# Refining a minibinder against 8-oxo-dGTP diphosphatase

The target was an Actinomycetes 8-oxo-dGTP diphosphatase, a type of enzyme that breaks down an oxidized nucleotide. Its site offered exposed strand edges, hydrophobic patches and loops rich in charged residues.

Target sequence: MRAGLVDRRWYPDVWDVPGGHVEEGEAPQESLVRELREELAITVPAPPGPPLHELRTAAFDMQIWLVERWTGTPVNAAPEEHDAVAWFGKADLGDLRLAHESLLSMLTAVLTG

Starting binder, 68 residues: MEEKYAFLRKRKNKKKRKLTKKERERERAIIERGREGAKEAEEVLFLAAFRSLGGLSFGEAWAYLDAQ

Predicted starting complex, target first:
């Protein structure tokens, strides 16, 4: 897909990682537990840290966490925000429209192991 | 054949470009392949992203990084 078809800052038909905004008064680990319960109906133990990646810019900070253990079966628990949820192996990642190109390298790295 | 699978979400499409029939068929095949593979996978995992500071939405934050 060429940039001209996706020149907006966010892409409406793209696949992304779960997550959200850290709320006032929350630690990032608390946001992780809350959001995954709300979006996917799973219970994740608060991770001990550190995040896998941290992106710091003038406009925002973003933490990316690796989650390898949870209770429950993930489902689309927020259908007003998401059209679908699904599992992917690394061979198919290149055929997806991902929210950002850095996600491809991050996901590929953890799936290669 | 894949040993590990990752979980992703597709943001709801409200007023943006819709997929063509060919694109939709390809996406459906990929989703089905992942669903079957994850059942037999050795490991399954997530990457989860959390944004703090600023007023940008999650999608806007990713787009901001593209503009840098």
């Amino acid at each position: 897909m060429r940039a001209g078809l996706v020149d907006r800052r966010w892409y409406p038909d793209v696949w992304d990682v779960p997550g959200g905004h850290v709320e006032e008064g929350e630690a990032p680990q608390e946001s992780l537990v809350r959001e995954l319960r709300e979006e996917l109906a799973i219970t994740v133990p608060a991770p001990p840290g550190p995040p896998l990646h941290e992106l710091r810019t003038a406009a925002f900070d973003m933490q990316i966490w690796l989650v390898e253990r949870w209770t429950g079966t993930p489902v689309n628990a927020a259908p007003e925000e998401h059209d679908a949820v699904a599992w992917f192996g690394k061979a198919d990642l290149g055929d997806l429209r991902l929210a950002h190109e850095s996600l491809l390298s991050m996901l590929t790295a953890v799936l290669t192991g | 054949m894949e040993e590990k699978y990752a979980f992703l979400r597709k943001r709801k499409n409200k007023k943006k470009r819709k997929l063509t029939k060919k694109e939709r068929e390809r996406e459906r095949a990929i989703i089905e392949r992942g669903r079957e593979g994850a059942k037999e996978a050795e490991e399954v995992l997530f990457l989860a992203a959390f944004r703090s500071l600023g007023g940008l939405s999650f999608g806007e934050a990713w787009a901001y990084l593209d503009a840098q």

All structures and outcomes here were computed, and none was tested experimentally. The binder paired two strands with the target's backbone and laid two helices alongside. Each variant was built on the best design so far, called the reference. Changes always refer to binder residues, and because they came in groups, explanations are inferences.

## The strands and their flanking helices

The first variant combined Lys4 to Arg, Lys16 to Glu, Ile31 to Met and Phe50 to Leu. It ranked far worse than the start. On the second strand, Phe50 had rested against the target's Ser31, Leu32 and Glu35. The binder shifted, placing Leu50 by the target's His21 and Phe60, so the altered pose may have mattered more than any one side chain.

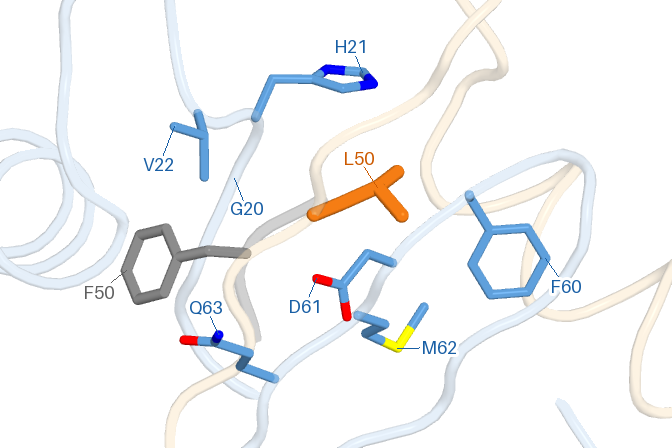
Phe50 to Leu near the target's His21, Phe60 and Met62, with the old side chain gray, the new one orange and target residues blue. Only one of the repeated predictions is pictured each time, with dashes for its possible hydrogen bonds; the description keeps to bonds found in a majority of the models.

Leu8 to Met, Ile30 to Thr, Glu60 to Leu and Asp66 to Thr were together predicted to destabilize the complex greatly. First-strand Leu8 had nestled among the target's Trp15, Val17, Phe88 and Leu107, while Asp66, on the second helix, had hydrogen-bonded to the target's His100. The variant could not be placed reliably, leaving the cause unknown.

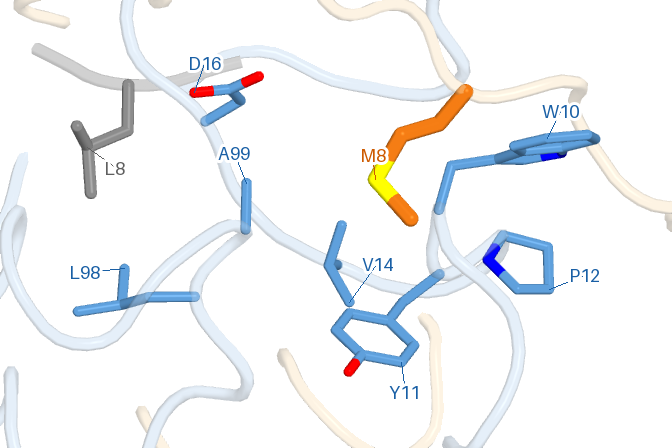
Leu8 to Met, overlaid on the earlier design's pose, with the target's Trp10, Val14 and Asp16.

Next came Glu43 to Gln and Ala49 to Val on the second strand, with Phe58 to Lys on the second helix. This variant scored above the start and became the reference. The strand slid by one residue, so Val49 took Phe50's place against the target's Ser31 and Leu32. Gln43 removed a negative charge near the target's Glu68. Where Phe58 had touched the target's Met62, Lys58 formed a salt bridge with its Asp16 and hydrogen bonds to nearby backbone. Both packing and charge matching may have helped.

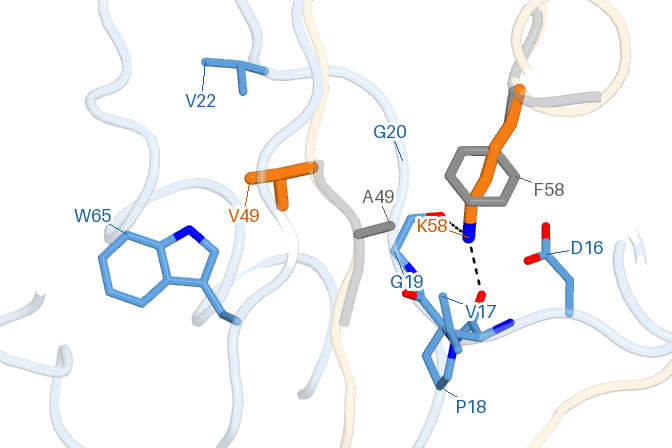
Ala49 to Val and Phe58 to Lys, with the target's Asp16, Gly19, Val22 and Trp65.

A variant with Phe7 to Tyr, Gln43 to Glu, Leu53 to Ala and Lys58 to Leu scored far below the reference. Leu58 could not keep the salt bridge. The pose also moved, and first-strand position 7 left its pocket among the target's Leu40, Pro74 and Trp87. That largely nonpolar pocket may have had no place for a hydroxyl.

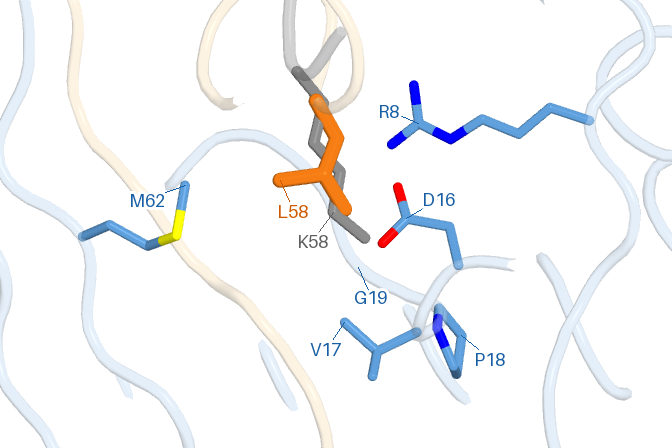
Lys58 to Leu beside the target's Asp16, Gly19 and Met62.

With Tyr5 to Trp, Phe7 to Leu and Tyr64 to His, the binder was predicted to bind more weakly. Both first-strand positions kept their partners, though leucine perhaps filled the pocket less fully. On the second helix, His64 still met the target's Phe60 but lost its Thr57 and Ala59, which the longer tyrosine had reached.

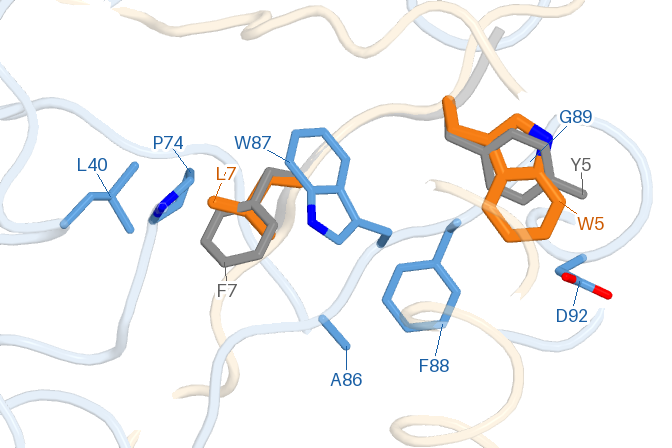
Phe7 to Leu and Tyr5 to Trp, with the target's Leu40, Pro74, Trp87 and Phe88.

## The second strand and neighboring loops

Lys4 to Val, Ala48 to Tyr and Arg51 to Trp gave a much worse ranking. Ala48 had paired with the backbone of the target's Pro18 and Gly20. Tyr48 kept that pairing and touched more of the loop, but the binder's Lys58 lost its salt bridge there, suggesting crowding. Trp51 gave up arginine's hydrogen bond to the backbone of the target's Glu26.

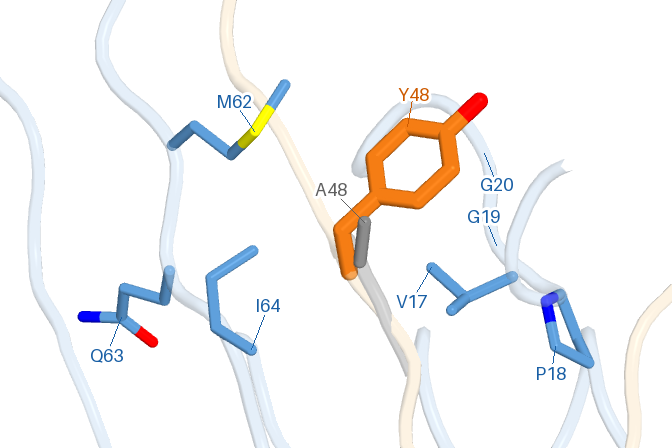
Ala48 to Tyr beside the target's Val17, Pro18, Gly19, Gly20 and Met62.

Another variant carried Lys12 to Arg, Glu27 to Phe, Gln43 to Arg and Arg51 to Met, and its predicted binding was much weaker. Met51 also lacked the bond to the target's Glu26. In the loop after the first strand, Lys12 had bonded to the target's Pro79, Glu81 and Asp83, whereas Arg12 only grazed that region. Keeping the charge was apparently not enough.

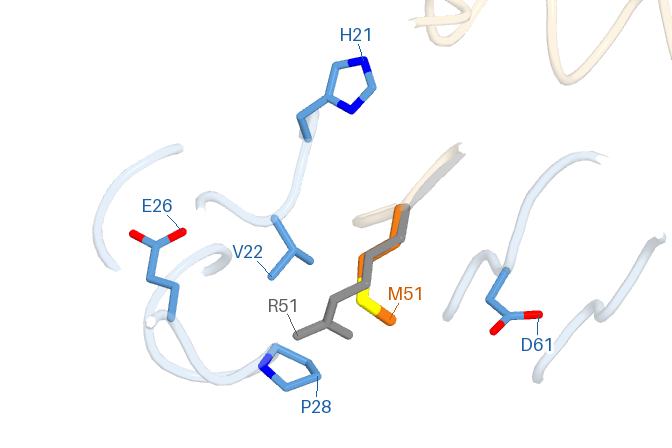
Arg51 to Met near the target's Val22, Glu26 and Asp61.

The combination of Phe7 to Asn, Arg33 to Met, Val49 to Gly and Trp62 to Phe was predicted to destabilize the complex severely. The pose shifted, polar Asn7 lost the hydrophobic pocket, and Gly49 kept only its backbone pairing. On the helices, Met33 gave up a salt bridge to the target's Asp92, and Phe62 lacked the indole NH that could bond to the target's Asp16.

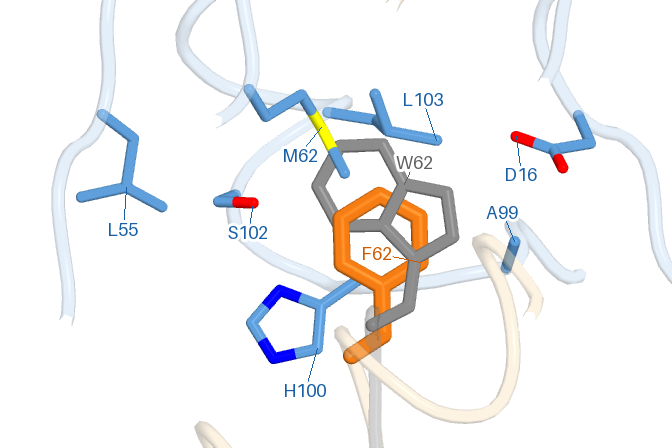
Trp62 to Phe among the target's Asp16, Met62, Ala99, His100 and Leu103.

Gly34 to Val, Gln43 to Met and Phe50 to Arg also fell far below the reference. Phe50 had lain against the target's Gly20, His21 and Met62. Arg50 instead paired with the target's Asp61, as the binder's Arg51 had done, suggesting that the strand had slipped. Its new salt bridge there seemingly did not make up for the lost aromatic packing.

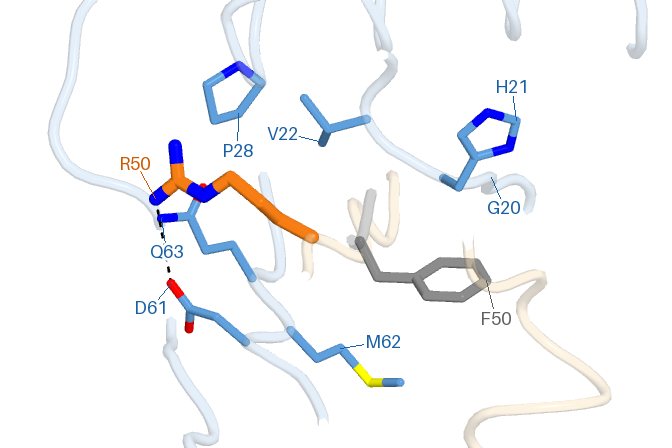
Phe50 to Arg, with the target's Gly20, His21, Asp61 and Met62.

## The first strand and the hydrophobic surfaces

Three adjacent first-strand changes, Leu8 to Arg, Arg9 to Glu and Lys10 to Tyr, ranked far worse. Arg9 had formed a salt bridge with the target's Glu39 and hydrogen bonds to its Val17, Gly19 and His82. The binder moved, and all three positions lost stable contact. A charge in Leu8's hydrophobic pocket and an acid facing the target's Glu39 were both plausible causes.

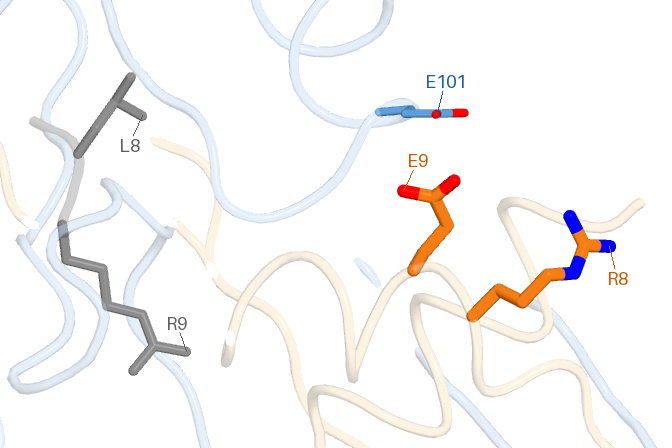
Arg9 to Glu and Leu8 to Arg, with the old binder overlaid on the new pose and the target's Glu101 drawn.

Glu2 to Lys, Leu47 to Val, Ser52 to Ala and Lys58 to Phe left the ranking essentially unchanged, and the reference stayed. Second-strand Val47 kept the target's Leu32 and Leu36 but no longer reached its Pro18. Phe58 replaced the salt bridge with packing against the target's Asp16, Gly19 and Gly20. The bridge therefore looked dispensable, unless other changes offset its loss.

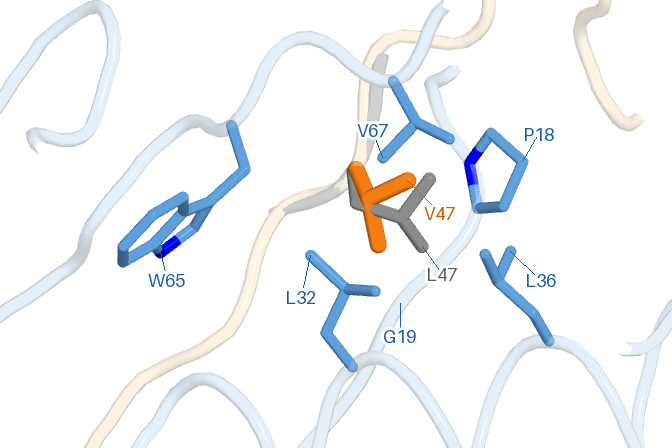
Leu47 to Val near the target's Pro18, Leu32 and Leu36.

The next variant, with Ile30 to Leu, Phe46 to Leu, Ser52 to Ala and Gly59 to Glu, was predicted to bind more tightly and became the reference. Second-strand Leu46 kept the target's Val17 and Leu107, exchanging its Leu52, Leu66 and Val110 for Ile64 and Met106. Leucine may have fitted this hydrophobic surface more comfortably. Glu59 added contact with the target's Arg9 and, replacing glycine, may have steadied the second helix.

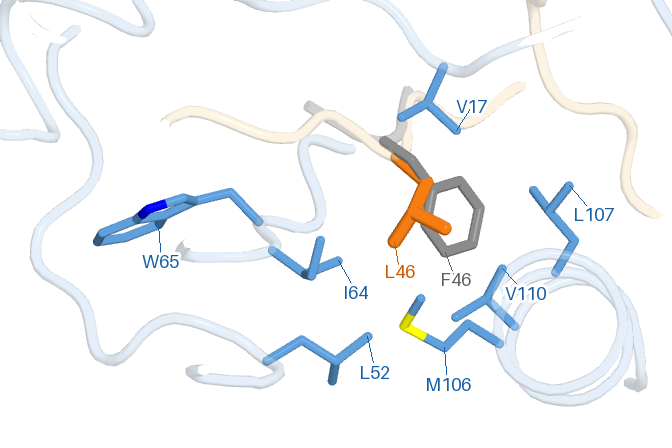
Phe46 to Leu among the target's Val17, Ile64, Met106 and Leu107.

Tyr5 to Phe, Leu8 to Tyr, Glu27 to Tyr and Asp66 to Leu scored far below this reference. Tyr8 reached toward the target's Leu93, Leu96 and Leu98 but lost its Asp16 and Val17, perhaps being too large to sit as leucine had. Leu66 touched the target's His100 but could not hydrogen-bond to it through its side chain.

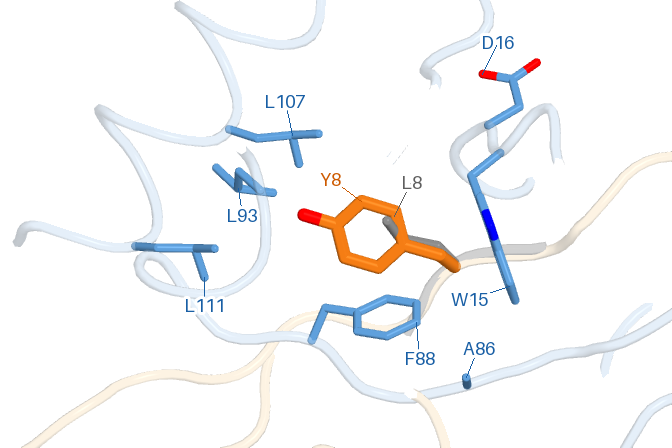
Leu8 to Tyr, with the target's Trp15, Asp16, Phe88, Leu93 and Leu107.

## The second helix and the strand before it

Three helix changes, Ala38 to Tyr, Ala61 to Met and Asp66 to Met, were predicted to weaken binding considerably. The larger residues at 38 and 61 found no partners beyond the target's Trp87 and Phe60, respectively. Met66 gained contact with the target's Arg9 and Ala99 but lost the hydrogen bond to its His100, again suggesting a polar preference here.

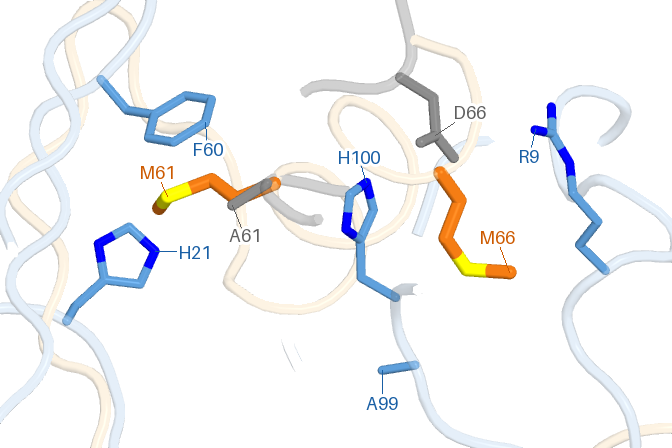
Asp66 to Met and Ala61 to Met near the target's Arg9, Phe60 and His100, with the old binder overlaid on the new pose.

A variant bearing Lys12 to Ser, Arg17 to Phe, Leu45 to Phe and Phe50 to Tyr ranked worse. On the second strand, Phe45 reached further, to the target's Leu40, Ile42 and Pro74, and Tyr50 kept its partners. Short, neutral Ser12 lost lysine's bonds to the target's acidic loop, which may have outweighed the added packing.

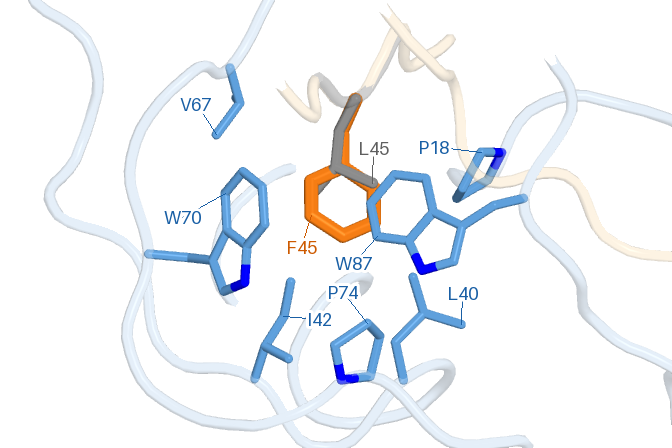
Leu45 to Phe among the target's Leu40, Ile42, Trp70 and Pro74.

Glu2 to Lys, Leu19 to Met, Leu47 to Val and Leu53 to Lys were jointly predicted to stabilize the complex, and this variant became the reference. Lys2 had no lasting contact, Met19 kept leucine's partners, and Val47 touched less than before. The likeliest contributor was Lys53, just past the second strand. It kept leucine's backbone pairing with the target's Ala59 and added a salt bridge to its Asp61, a hydrogen bond to its Thr57 and contact with its Phe60.

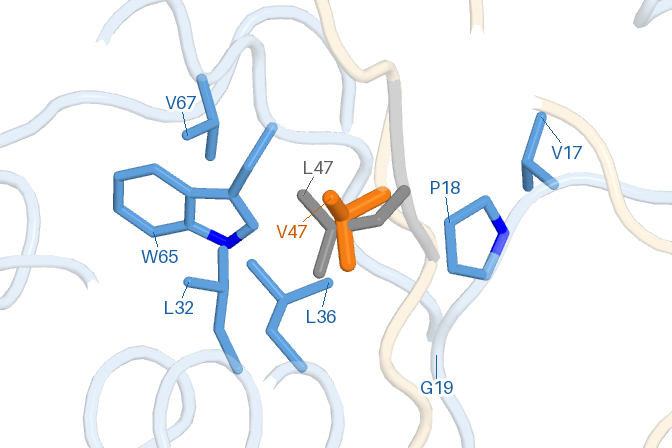
Leu47 to Val, with the target's Leu32, Leu36, Trp65 and Val67.

Arg17 to Ala, Leu46 to Lys and Tyr64 to Arg produced a large drop in rank. Lys46 bonded to the backbone of the target's Met106 but brought a charge onto a hydrophobic surface, probably at a cost. Arg64 scarcely reached the target's Ala59 and Phe60, and Ala17 gave up loop contacts with the target's Trp10, Tyr11 and Pro12.

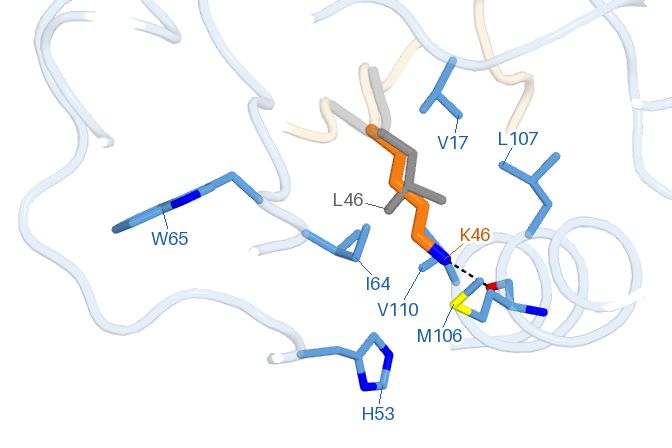
Leu46 to Lys near the target's Val17, Ile64, Met106 and Leu107.

With Met19 to Lys, Leu46 to Phe, Val49 to Leu and Tyr64 to Glu, the design scored below the reference. Lys19 gained a salt bridge to the target's Asp13, and Phe46 touched more of the hydrophobic surface. However, Leu49 exchanged the target's Val22 for Trp65, and Glu64 kept only the target's Phe60. Either loss could have contributed, as could crowding at 46.

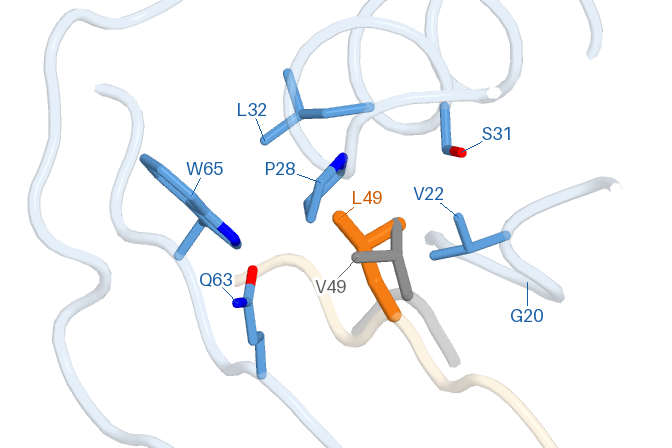
Val49 to Leu among the target's Val22, Pro28, Leu32 and Trp65.

Lys4 to Phe, Ala52 to Phe, Leu56 to Glu and Asp66 to Met ranked far worse. Phe52 gained packing against the target's His21 and Phe60, but Glu56 lost a backbone hydrogen bond to that histidine. First-strand Phe4 left the target's Leu111, and Met66 lost aspartate's bonds to the target's Arg8 and His100. New nonpolar contact apparently did not compensate.

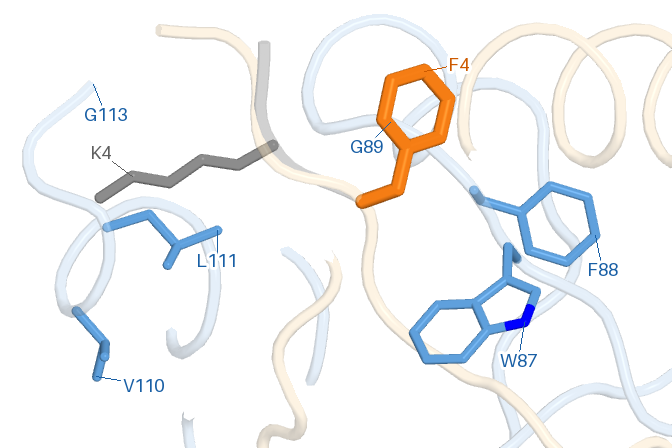
Lys4 to Phe near the target's Phe88, Gly89 and Leu111.

## The interface as a whole

The best design was the variant that introduced Lys53. It ranked far better than the start, with a confidently predicted interface. It carried Lys2, Met19, Leu30, Gln43, Leu46, Val47, Val49, Ala52, Lys53, Lys58 and Glu59.

Final sequence: MKEKYAFLRKRKNKKKRKMTKKERERERALIERGREGAKEAEQVLLVAVFRAKGGLSKEEAWAYLDAQ

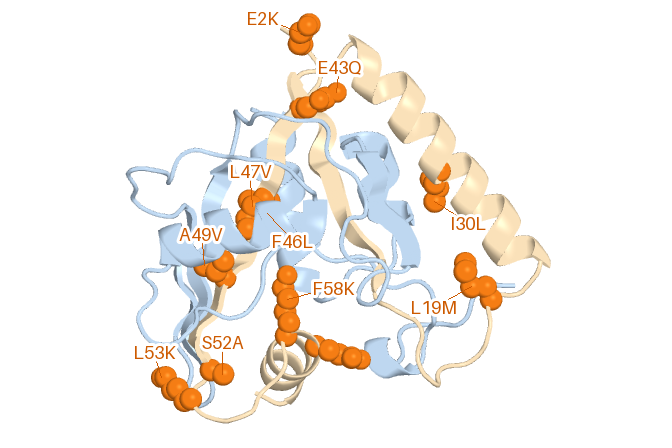
The final complex, with the target pale blue, the binder pale orange and side chains that differ from the start as orange spheres.

The predictions favored two binder strands paired with the target's backbone, each with closely fitted side chains. On the first, that meant Phe7 and Leu8 in hydrophobic pockets and Arg9 facing the target's Glu39. On the second, it meant medium-sized aliphatic residues at 45, 46, 47 and 49, small Ala48, aromatic Phe50 and hydrogen-bonding Arg51.

Around this core, the predictions favored the binder's Lys12 and Lys53 beside the target's Asp83 and Asp61, and a neutral Gln43. On the second helix, they favored aromatic Trp62 and Tyr64, with Asp66 near the target's Arg8 and His100. Lys58 matched the target's Asp16, although phenylalanine seemed tolerable.

Although no change was tested alone, the predictions argued against charged or polar groups in the hydrophobic pockets, bulk at 48 and nonpolar replacements for Asp66. Larger side chains often touched more of the target in variants that still ranked worse.